Scientist: The target is a SET domain-containing protein from Pseudorhodoplanes: MAKAFRRPYRVGRSRTGLGGFATREIQKNELIDTYRGQMIDSKTADERDNRYMFEVNSRWTIDGSNRRNLARYFNHSCRPNAESDVKGHTVIIKARKKIQPGEEIVYDYGKDYFDIFLKPVGCKCDKCLEKRAAERAEKRAAAAGKKPTVKRGKVAGAKKAAPKKTKAVGAKKKKTTKKRK

The starting minibinder is: NMKREILRALEEIRPLSPDEAQALRDRMRELMQRAGMPQRGISATLWQLREHHREYQAALAAAQ

Predicted starting complex, target first:
């Protein structure tokens, strides 16, 4: 667990508020962080009013609302690159695949959660945004009687080399306004 | 299935008393654990049930 104390990510802006973003390449199966907080029983967790609870089992929950728990900002994605794993009373977040610098660290909250709470309002993860954009392009092409593939593939000429540069600018303000307490 | 159970709970929880709402959340916690839902998703769903109940109850109180 030594690497948990040198977080390979930084908090920054995402489409939904805040998120965690890799500051270096993270290897598959590498430990990213632990979900930090007070271990409390489920009754106490239900009495508290915050969205950063993390169920450990039917009896115990971690109250992750503590400022030191930066993992509380990891968002849902239908194309996850990380996953949580519960070991006894410890929750770890680890990489499911190699994560490139600048990529957002995201994990899957589960199909039932997605279907009920994200799908109806439009999930904002990259996979779902890409899917809806492609569907809109197909519908426009069908309505116009045109082929939808006129040139989209060429725009992605950034291909394999793209891993290095995304121009994602959010880094600038990032640390300057973060919780430096 | 689990989706159907959660949707039913979201509807049923709204008019419940605080104690009844808590009992429903307890039952849903057990059900979601047994179904093997990802733990973060269980927590997020329980939070949604609480918010759904709170919103309805606040609307009732405001209608006095």
């Amino acid at each position: 667990m030594a690497k948990a104390f040198r977080r390979p990510y930084r908090v920054g802006r995402s489409r939904t508020g805040l998120g965690g973003f890799a500051t270096r390449e993270i290897q598959k199966n590498e430990l990213i962080d632990t979900y930090r907080g007070q271990m409390i029983d489920s009754k106490t967790a239900d009495e508290r009013d915050n969205r950063y609870m993390f169920e450990v089992n039917s009896r115990w929950t971690i109250d992750g609302s503590n400022r030191r728990n930066l993992a509380r900002y990891f968002n849902h994605s239908c194309r996850p690159n990380a996953e949580s794993d519960v070991k006894g009373h410890t929750v770890i977040i680890k990489a499911r695949k190699k994560i490139q610098p600048g990529e957002e660290i995201v994990y899957d909250y589960g199909k039932d959660y997605f279907d009920i709470f994200l799908k109806p309002v439009g999930c904002k993860c990259d996979k779902c945004l890409e899917k809806r954009a492609a569907e809109r392009a197909e519908k426009r092409a069908a309505a116009a009687g045109k082929k939808p593939t006129v040139k989209r593939g060429k725009v992605a000429g950034a291909k394999k080399a793209a891993p290095k540069k995304t121009k994602a600018v959010g880094a600038k303000k990032k640390k300057t306004t973060k919780k430096r307490k | 299935n689990m989706k159907r159970e959660i949707l039913r709970a979201l509807e049923e929880i709204r008019p419940l008393s605080p104690d009844e709402a808590q009992a429903l959340r307890d039952r849903m916690r057990e059900l979601m654990q047994r179904a093997g839902m990802p733990q973060r998703g269980i927590s997020a769903t329980l939070w949604q049930l609480r918010e759904h109940h709170r919103e309805y109850q606040a609307a009732l109180a405001a209608a006095q």

Colleague: All the structures and binding changes here are computed predictions, with nothing measured at the bench.

Scientist: The first trial pairs Met37Gln with Arg40Ile. The binder's Met37 rests against target Asp112, while its Arg40 hydrogen-bonds to the backbone of target Arg51 and Met53 and lies against Phe54, Tyr107 and Tyr109.

Colleague: Predicted affinity falls sharply, and no reliable binding arrangement emerges. Isoleucine cannot make arginine's side-chain hydrogen bonds, but either swap could be responsible.

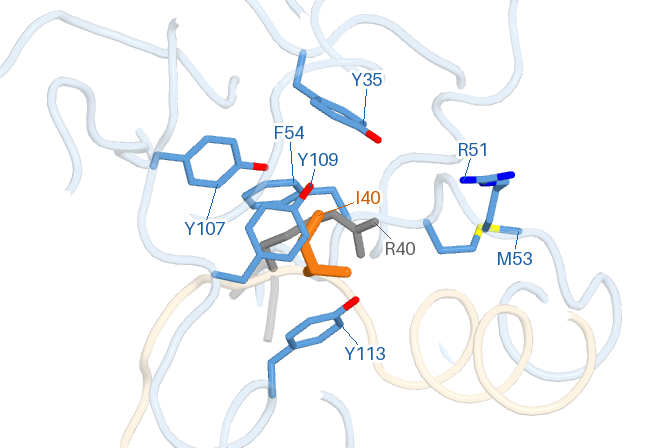
Arg40Ile near target Phe54, Tyr107 and Tyr109, with the old side chain gray, the new one orange and target residues blue. The close-ups each come from a single predicted structure, whose polar contacts are dashed; the text follows the consensus of the predictions, so the two can differ.

Scientist: What about Met2Gly, in the first helix, where methionine touches target Asp112?

Colleague: It is predicted to weaken binding greatly. Glycine makes no lasting contact, and although new contacts form elsewhere, binder Ile6 and Leu10 leave target Ile116 and Phe117. Flexible glycine probably loosens this helix.

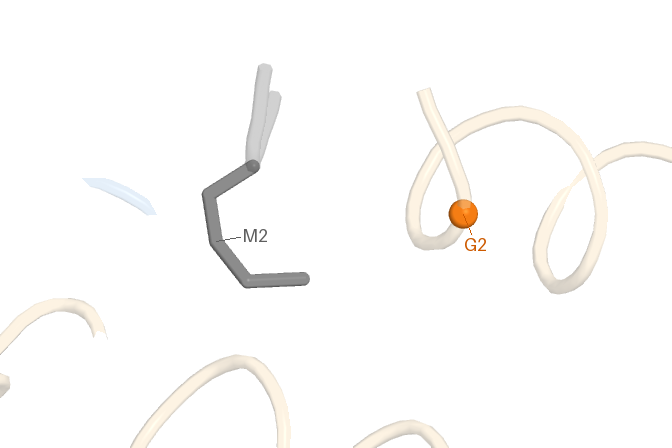
Met2Gly, with the old binder overlaid on the new pose.

Scientist: And Leu10Met? That leucine sits against target Phe117.

Colleague: Predicted affinity is essentially unchanged, so the parent sequence stays. Methionine keeps the contact, plausibly because it is similarly hydrophobic and can bend to fit.

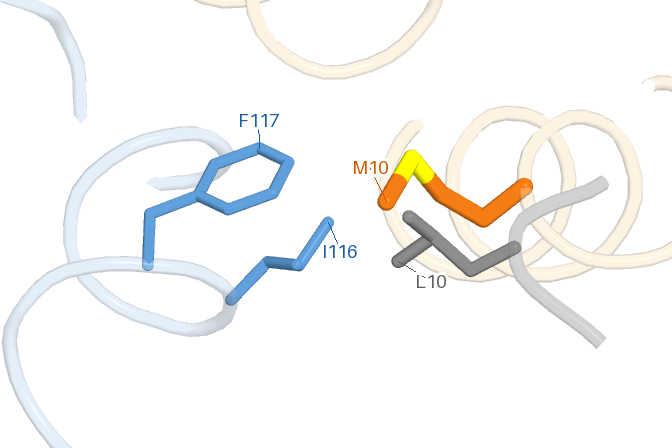
Leu10Met beside target Ile116 and Phe117.

Scientist: Next come Arg29Gln and Arg40Thr. Binder Arg29, in the second helix, forms salt bridges with target Asp46 and Glu55 and touches Ser58. Arg40 has the backbone and aromatic contacts described earlier.

Colleague: The pair is predicted to weaken binding severely, leaving the placement uncertain. Losing two positive charges may matter, though their effects can't be separated.

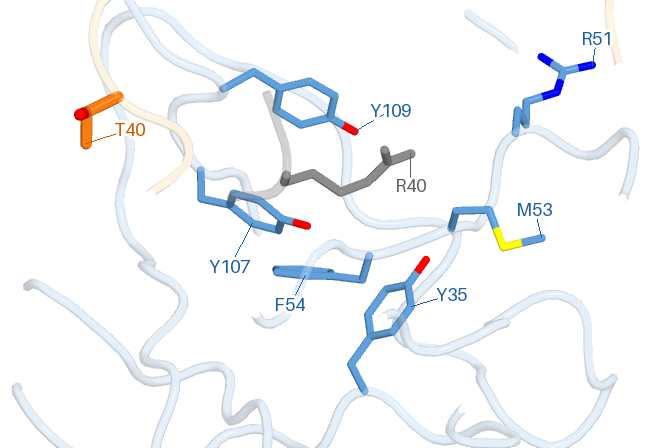
Arg40Thr overlaid on the earlier pose, near target Phe54, Tyr107 and Tyr109.

Scientist: How about Ile6Val with Glu30Arg? Binder Ile6 leans on target Ile116, and Glu30 has no regular partner.

Colleague: Predicted affinity drops steeply, with no dependable pose. A shorter hydrophobic side chain or the reversed charge could be the cause.

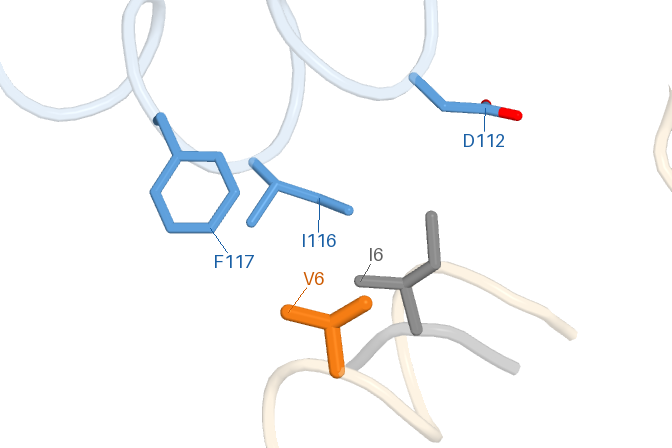
Ile6Val near target Asp112, Ile116 and Phe117.

Scientist: Then Leu10His with Glu30Gly, changing the leucine against target Phe117 and the same unengaged glutamate?

Colleague: Predicted binding holds about level, and neither swap is kept. Histidine still meets target Phe117, and glycine touches nothing consistently. The glutamate seems dispensable, at least in this pairing.

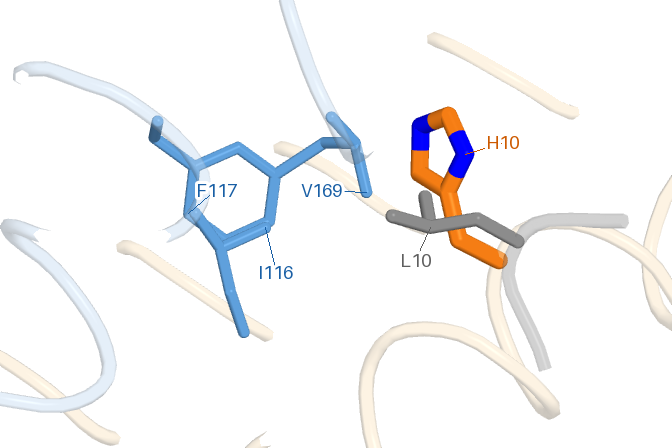
Leu10His with target Ile116, Phe117 and Val169.

Scientist: Now Gln22Lys with Gln39Ser. Binder Gln22 hydrogen-bonds to target Asp46, and Gln39, in the third helix, lies against target Phe54 and Val86.

Colleague: Together they are predicted to strengthen binding, and both enter the parent sequence. Lys22 touches target Ser42 and hydrogen-bonds to the backbone of Ser58, while Ser39 only grazes Phe54 and the Ser84 to Val86 strand. Added positive charge may suit the acidic surroundings, or serine may relieve crowding; neither swap is tested alone.

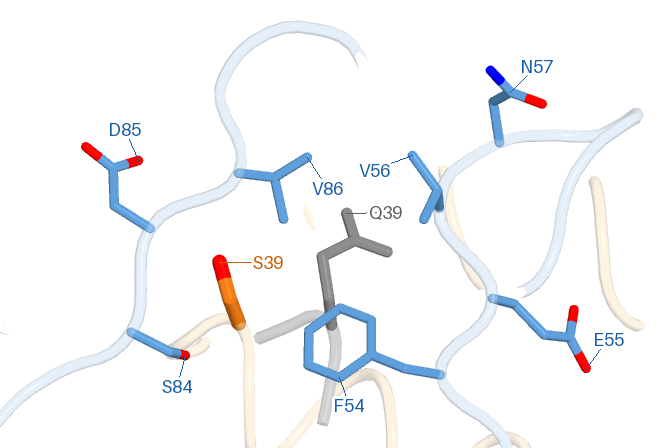
Gln39Ser near target Phe54, Ser84, Asp85 and Val86.

Scientist: What does Arg40Asn do? In this parent sequence, the arginine lies against target Tyr107 and Tyr109.

Colleague: Predicted affinity falls heavily, and the complex has no trustworthy pose. Asparagine probably lacks the length and charge to engage those rings.

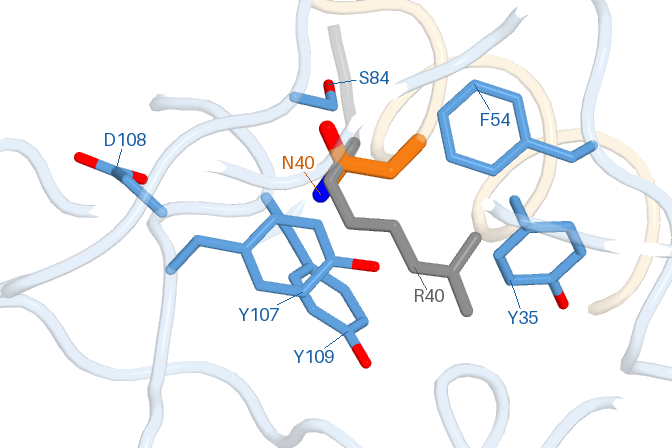
Arg40Asn near target Tyr107, Asp108 and Tyr109.

Scientist: And Arg40Lys, beside the same tyrosines?

Colleague: That is also predicted to weaken binding greatly, with no settled placement. Charge alone seems insufficient. Arginine's flat guanidinium group can stack on rings and donate hydrogen bonds in ways lysine can't match.

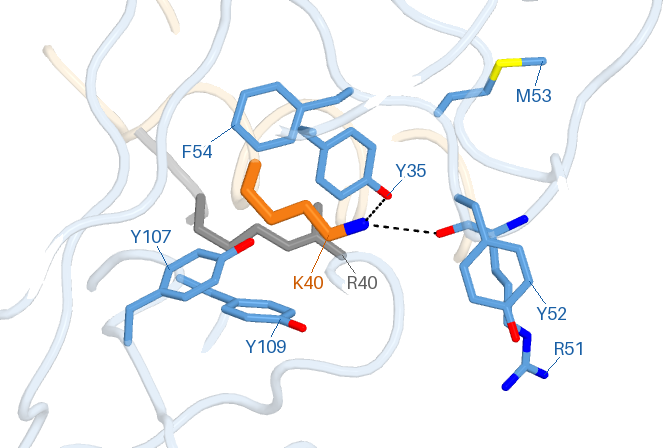
Arg40Lys near target Phe54, Tyr107 and Tyr109.

Scientist: Suppose Arg40Lys comes with Arg50Tyr. Binder Arg40 meets the tyrosines, while Arg50 forms salt bridges with target Asp46, Asp49 and Glu55 and hydrogen-bonds to Ala45's backbone.

Colleague: Again predicted affinity plunges and the pose is unresolved. Tyrosine can't form salt bridges, but Arg40Lys alone already costs heavily, so Arg50's contribution is unclear.

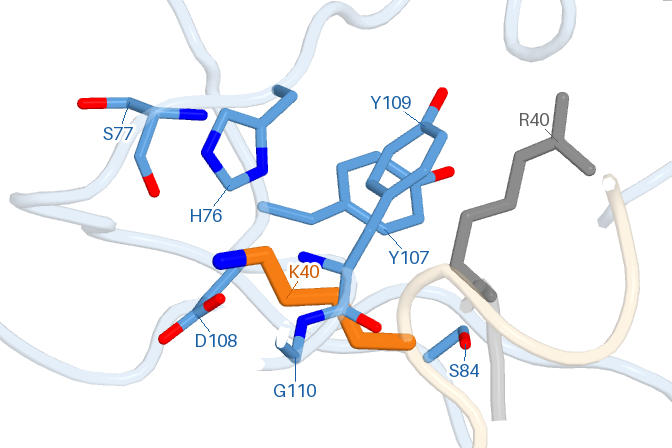
Arg40Lys overlaid on the earlier pose, near target Ser84, Tyr107 and Tyr109.

Scientist: What of Leu10Tyr with Lys22Leu? Binder Leu10 touches target Phe117, and Lys22 reaches target Ser42 and Ser58.

Colleague: They are predicted to weaken binding by a large margin. Tyr10 stays on target Phe117, while Leu22 gives up the backbone hydrogen bond and rests on target Asp46. A hydrophobic group probably suits that acid poorly, though either swap may contribute.

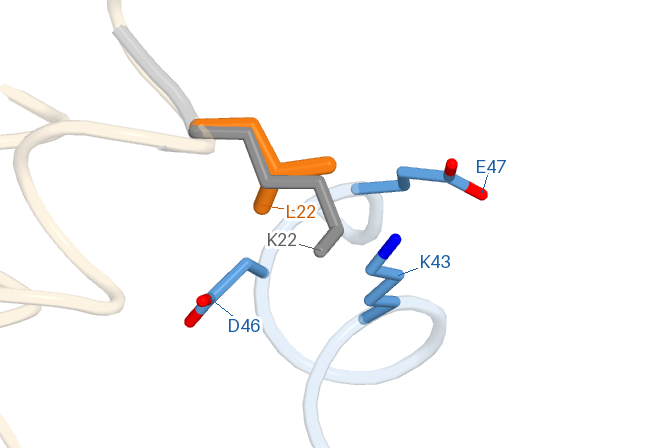
Lys22Leu near target Lys43, Asp46 and Glu47, with the old binder overlaid on the new pose.

Scientist: And Leu10Phe, at that Phe117 contact?

Colleague: A large fall in predicted affinity follows. The contact survives, but binder Ser43 loses its hydrogen bond to target Met53's backbone and its contact with Phe54. The bulkier ring may shift the binder's seating.

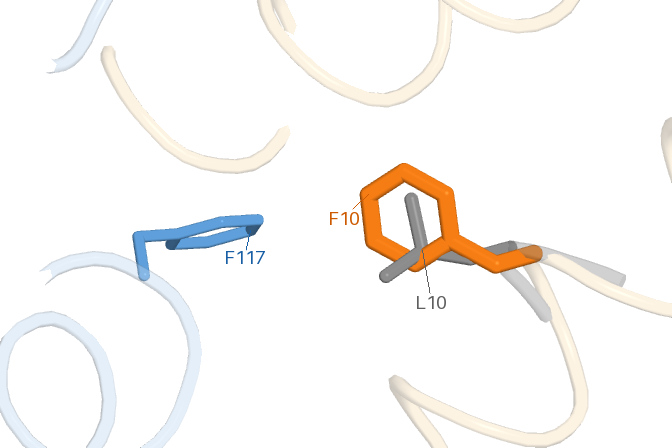
Leu10Phe beside target Phe117, with the old binder overlaid on the new pose.

Scientist: Next, Met2Val with Asp26Glu. Binder Met2 touches target Asp112; Asp26 touches target Ser58 and sits near the like-charged Glu55.

Colleague: Predicted affinity falls. Val2 keeps its contact, but Glu26 has no stable partner. Some contacts form elsewhere, while binder Ser43 and Leu46 leave target Phe54 and Glu55. That rearrangement may explain the loss, without singling out either swap.

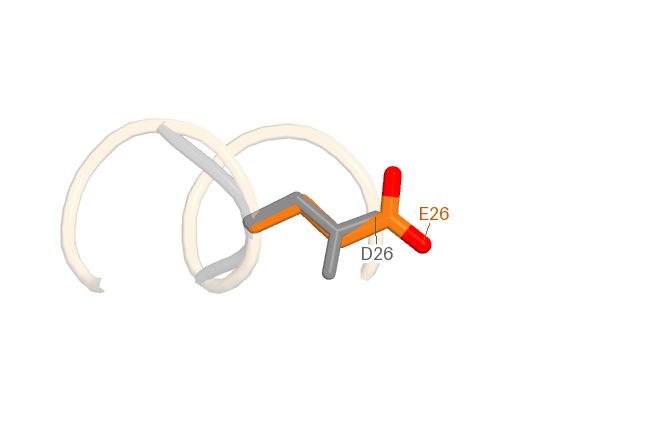
Asp26Glu, with the old binder overlaid on the new pose.

Scientist: What about Leu46Phe? This third-helix leucine lies against target Glu55.

Colleague: It is predicted to weaken binding drastically, and no convincing pose remains. There may be too little room for a rigid ring.

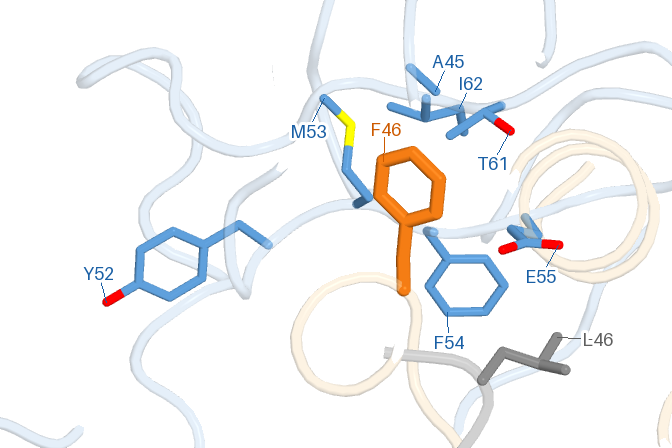
Leu46Phe overlaid on the earlier pose, near target Met53, Phe54 and Glu55.

Scientist: And Leu10Tyr by itself, against target Phe117?

Colleague: Predicted affinity falls, though less than with Lys22Leu alongside, suggesting that swap added its own cost. Tyrosine keeps the contact. Bulk may be the problem, but the contacts don't explain why it costs less than phenylalanine.

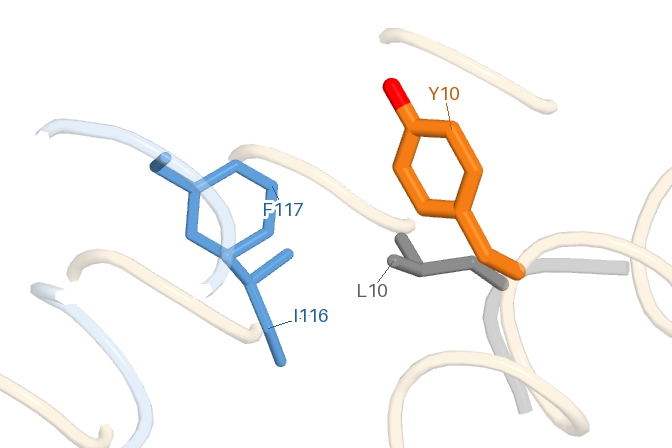
Leu10Tyr beside target Ile116 and Phe117.

Scientist: Now Trp47Asn, in the third helix. The tryptophan lies against target Asn50 and Arg51 and hydrogen-bonds to Asn50's backbone.

Colleague: This is predicted to strengthen binding, and it joins the parent sequence. Asn47 hydrogen-bonds to the backbone of target Arg51 and Met53 and nestles against Met53. Binder Glu51 also no longer sits near the like-charged target Asp49. A small amide that both donates and accepts hydrogen bonds probably suits this exposed backbone.

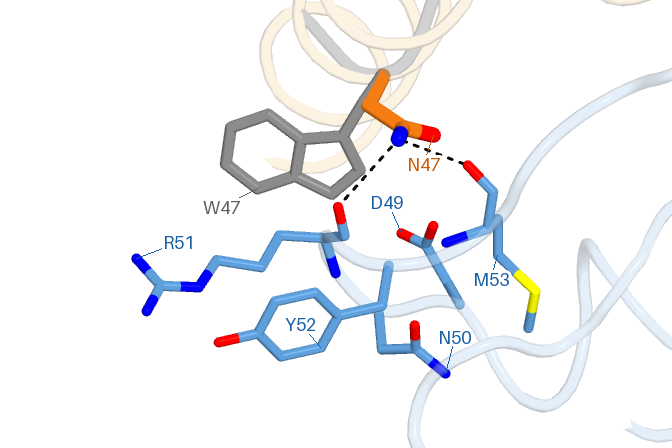
Trp47Asn near target Asn50, Arg51 and Met53.

Scientist: What happens with Arg29Met? The arginine now forms a salt bridge with target Glu55 and touches Asn57.

Colleague: Predicted affinity drops a long way, and the binder's position becomes uncertain. Methionine is long but neutral, so the missing charge is the likely cause, consistent with the earlier trial containing Arg29Gln.

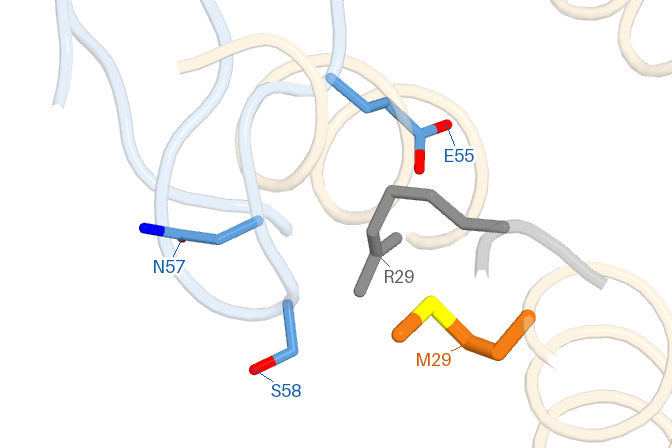
Arg29Met overlaid on the earlier pose, near target Glu55, Asn57 and Ser58.

Scientist: And Lys22Thr, where lysine touches target Ser42 and bonds to Ser58's backbone?

Colleague: It is predicted to weaken binding. Threonine hydrogen-bonds to target Asp46 instead, as the original glutamine did, and binder Arg40 loses its hydrogen bond to target Tyr107. Lysine's reach and charge both plausibly help.

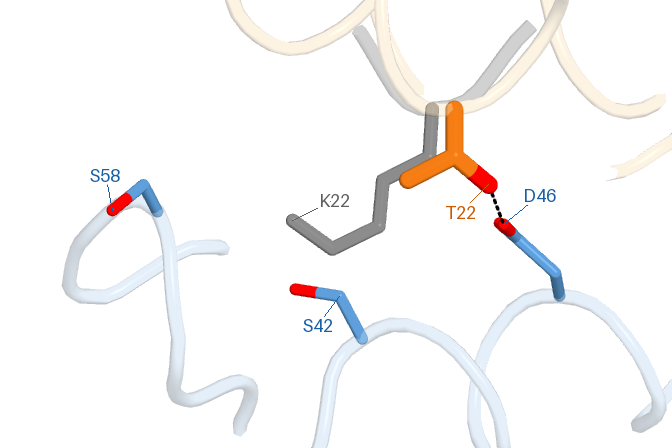
Lys22Thr near target Ser42, Asp46 and Ser58.

Scientist: Which design comes out best?

Colleague: The one carrying Gln22Lys, Gln39Ser and Trp47Asn, predicted to bind far more strongly than the start: NMKREILRALEEIRPLSPDEAKALRDRMRELMQRAGMPSRGISATLNQLREHHREYQAALAAAQ

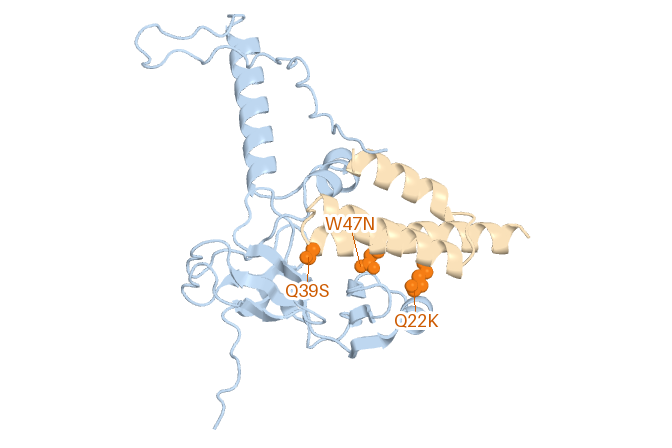
The final complex, with the target pale blue, the binder pale orange and the changed side chains as orange spheres.

Scientist: So what does this target want from a binder?

Colleague: The predictions favor arginine at binder position 40, against target Tyr107 and Tyr109, where even lysine is a poor substitute. They also favor positive charge around target Asp46, Asp49 and Glu55. Binder Arg29 has the clearest support, while Arg25, Arg50 and Arg54 form modelled salt bridges but are not tested individually. Lysine is preferred at binder position 22, and asparagine at 47, where it joins binder Ser43 in bonding to the target's backbone around Met53. Serine at 39 is supported only together with Lys22.

Along the first helix, the predictions favor moderately sized hydrophobic side chains, with binder Met2 on target Asp112 and binder Ile6, Leu7 and Leu10 covering target Ile116 and Phe117. They argue against glycine at binder position 2, phenylalanine or tyrosine at 10, phenylalanine at 46, and removing the charge at 22, 29 or 40.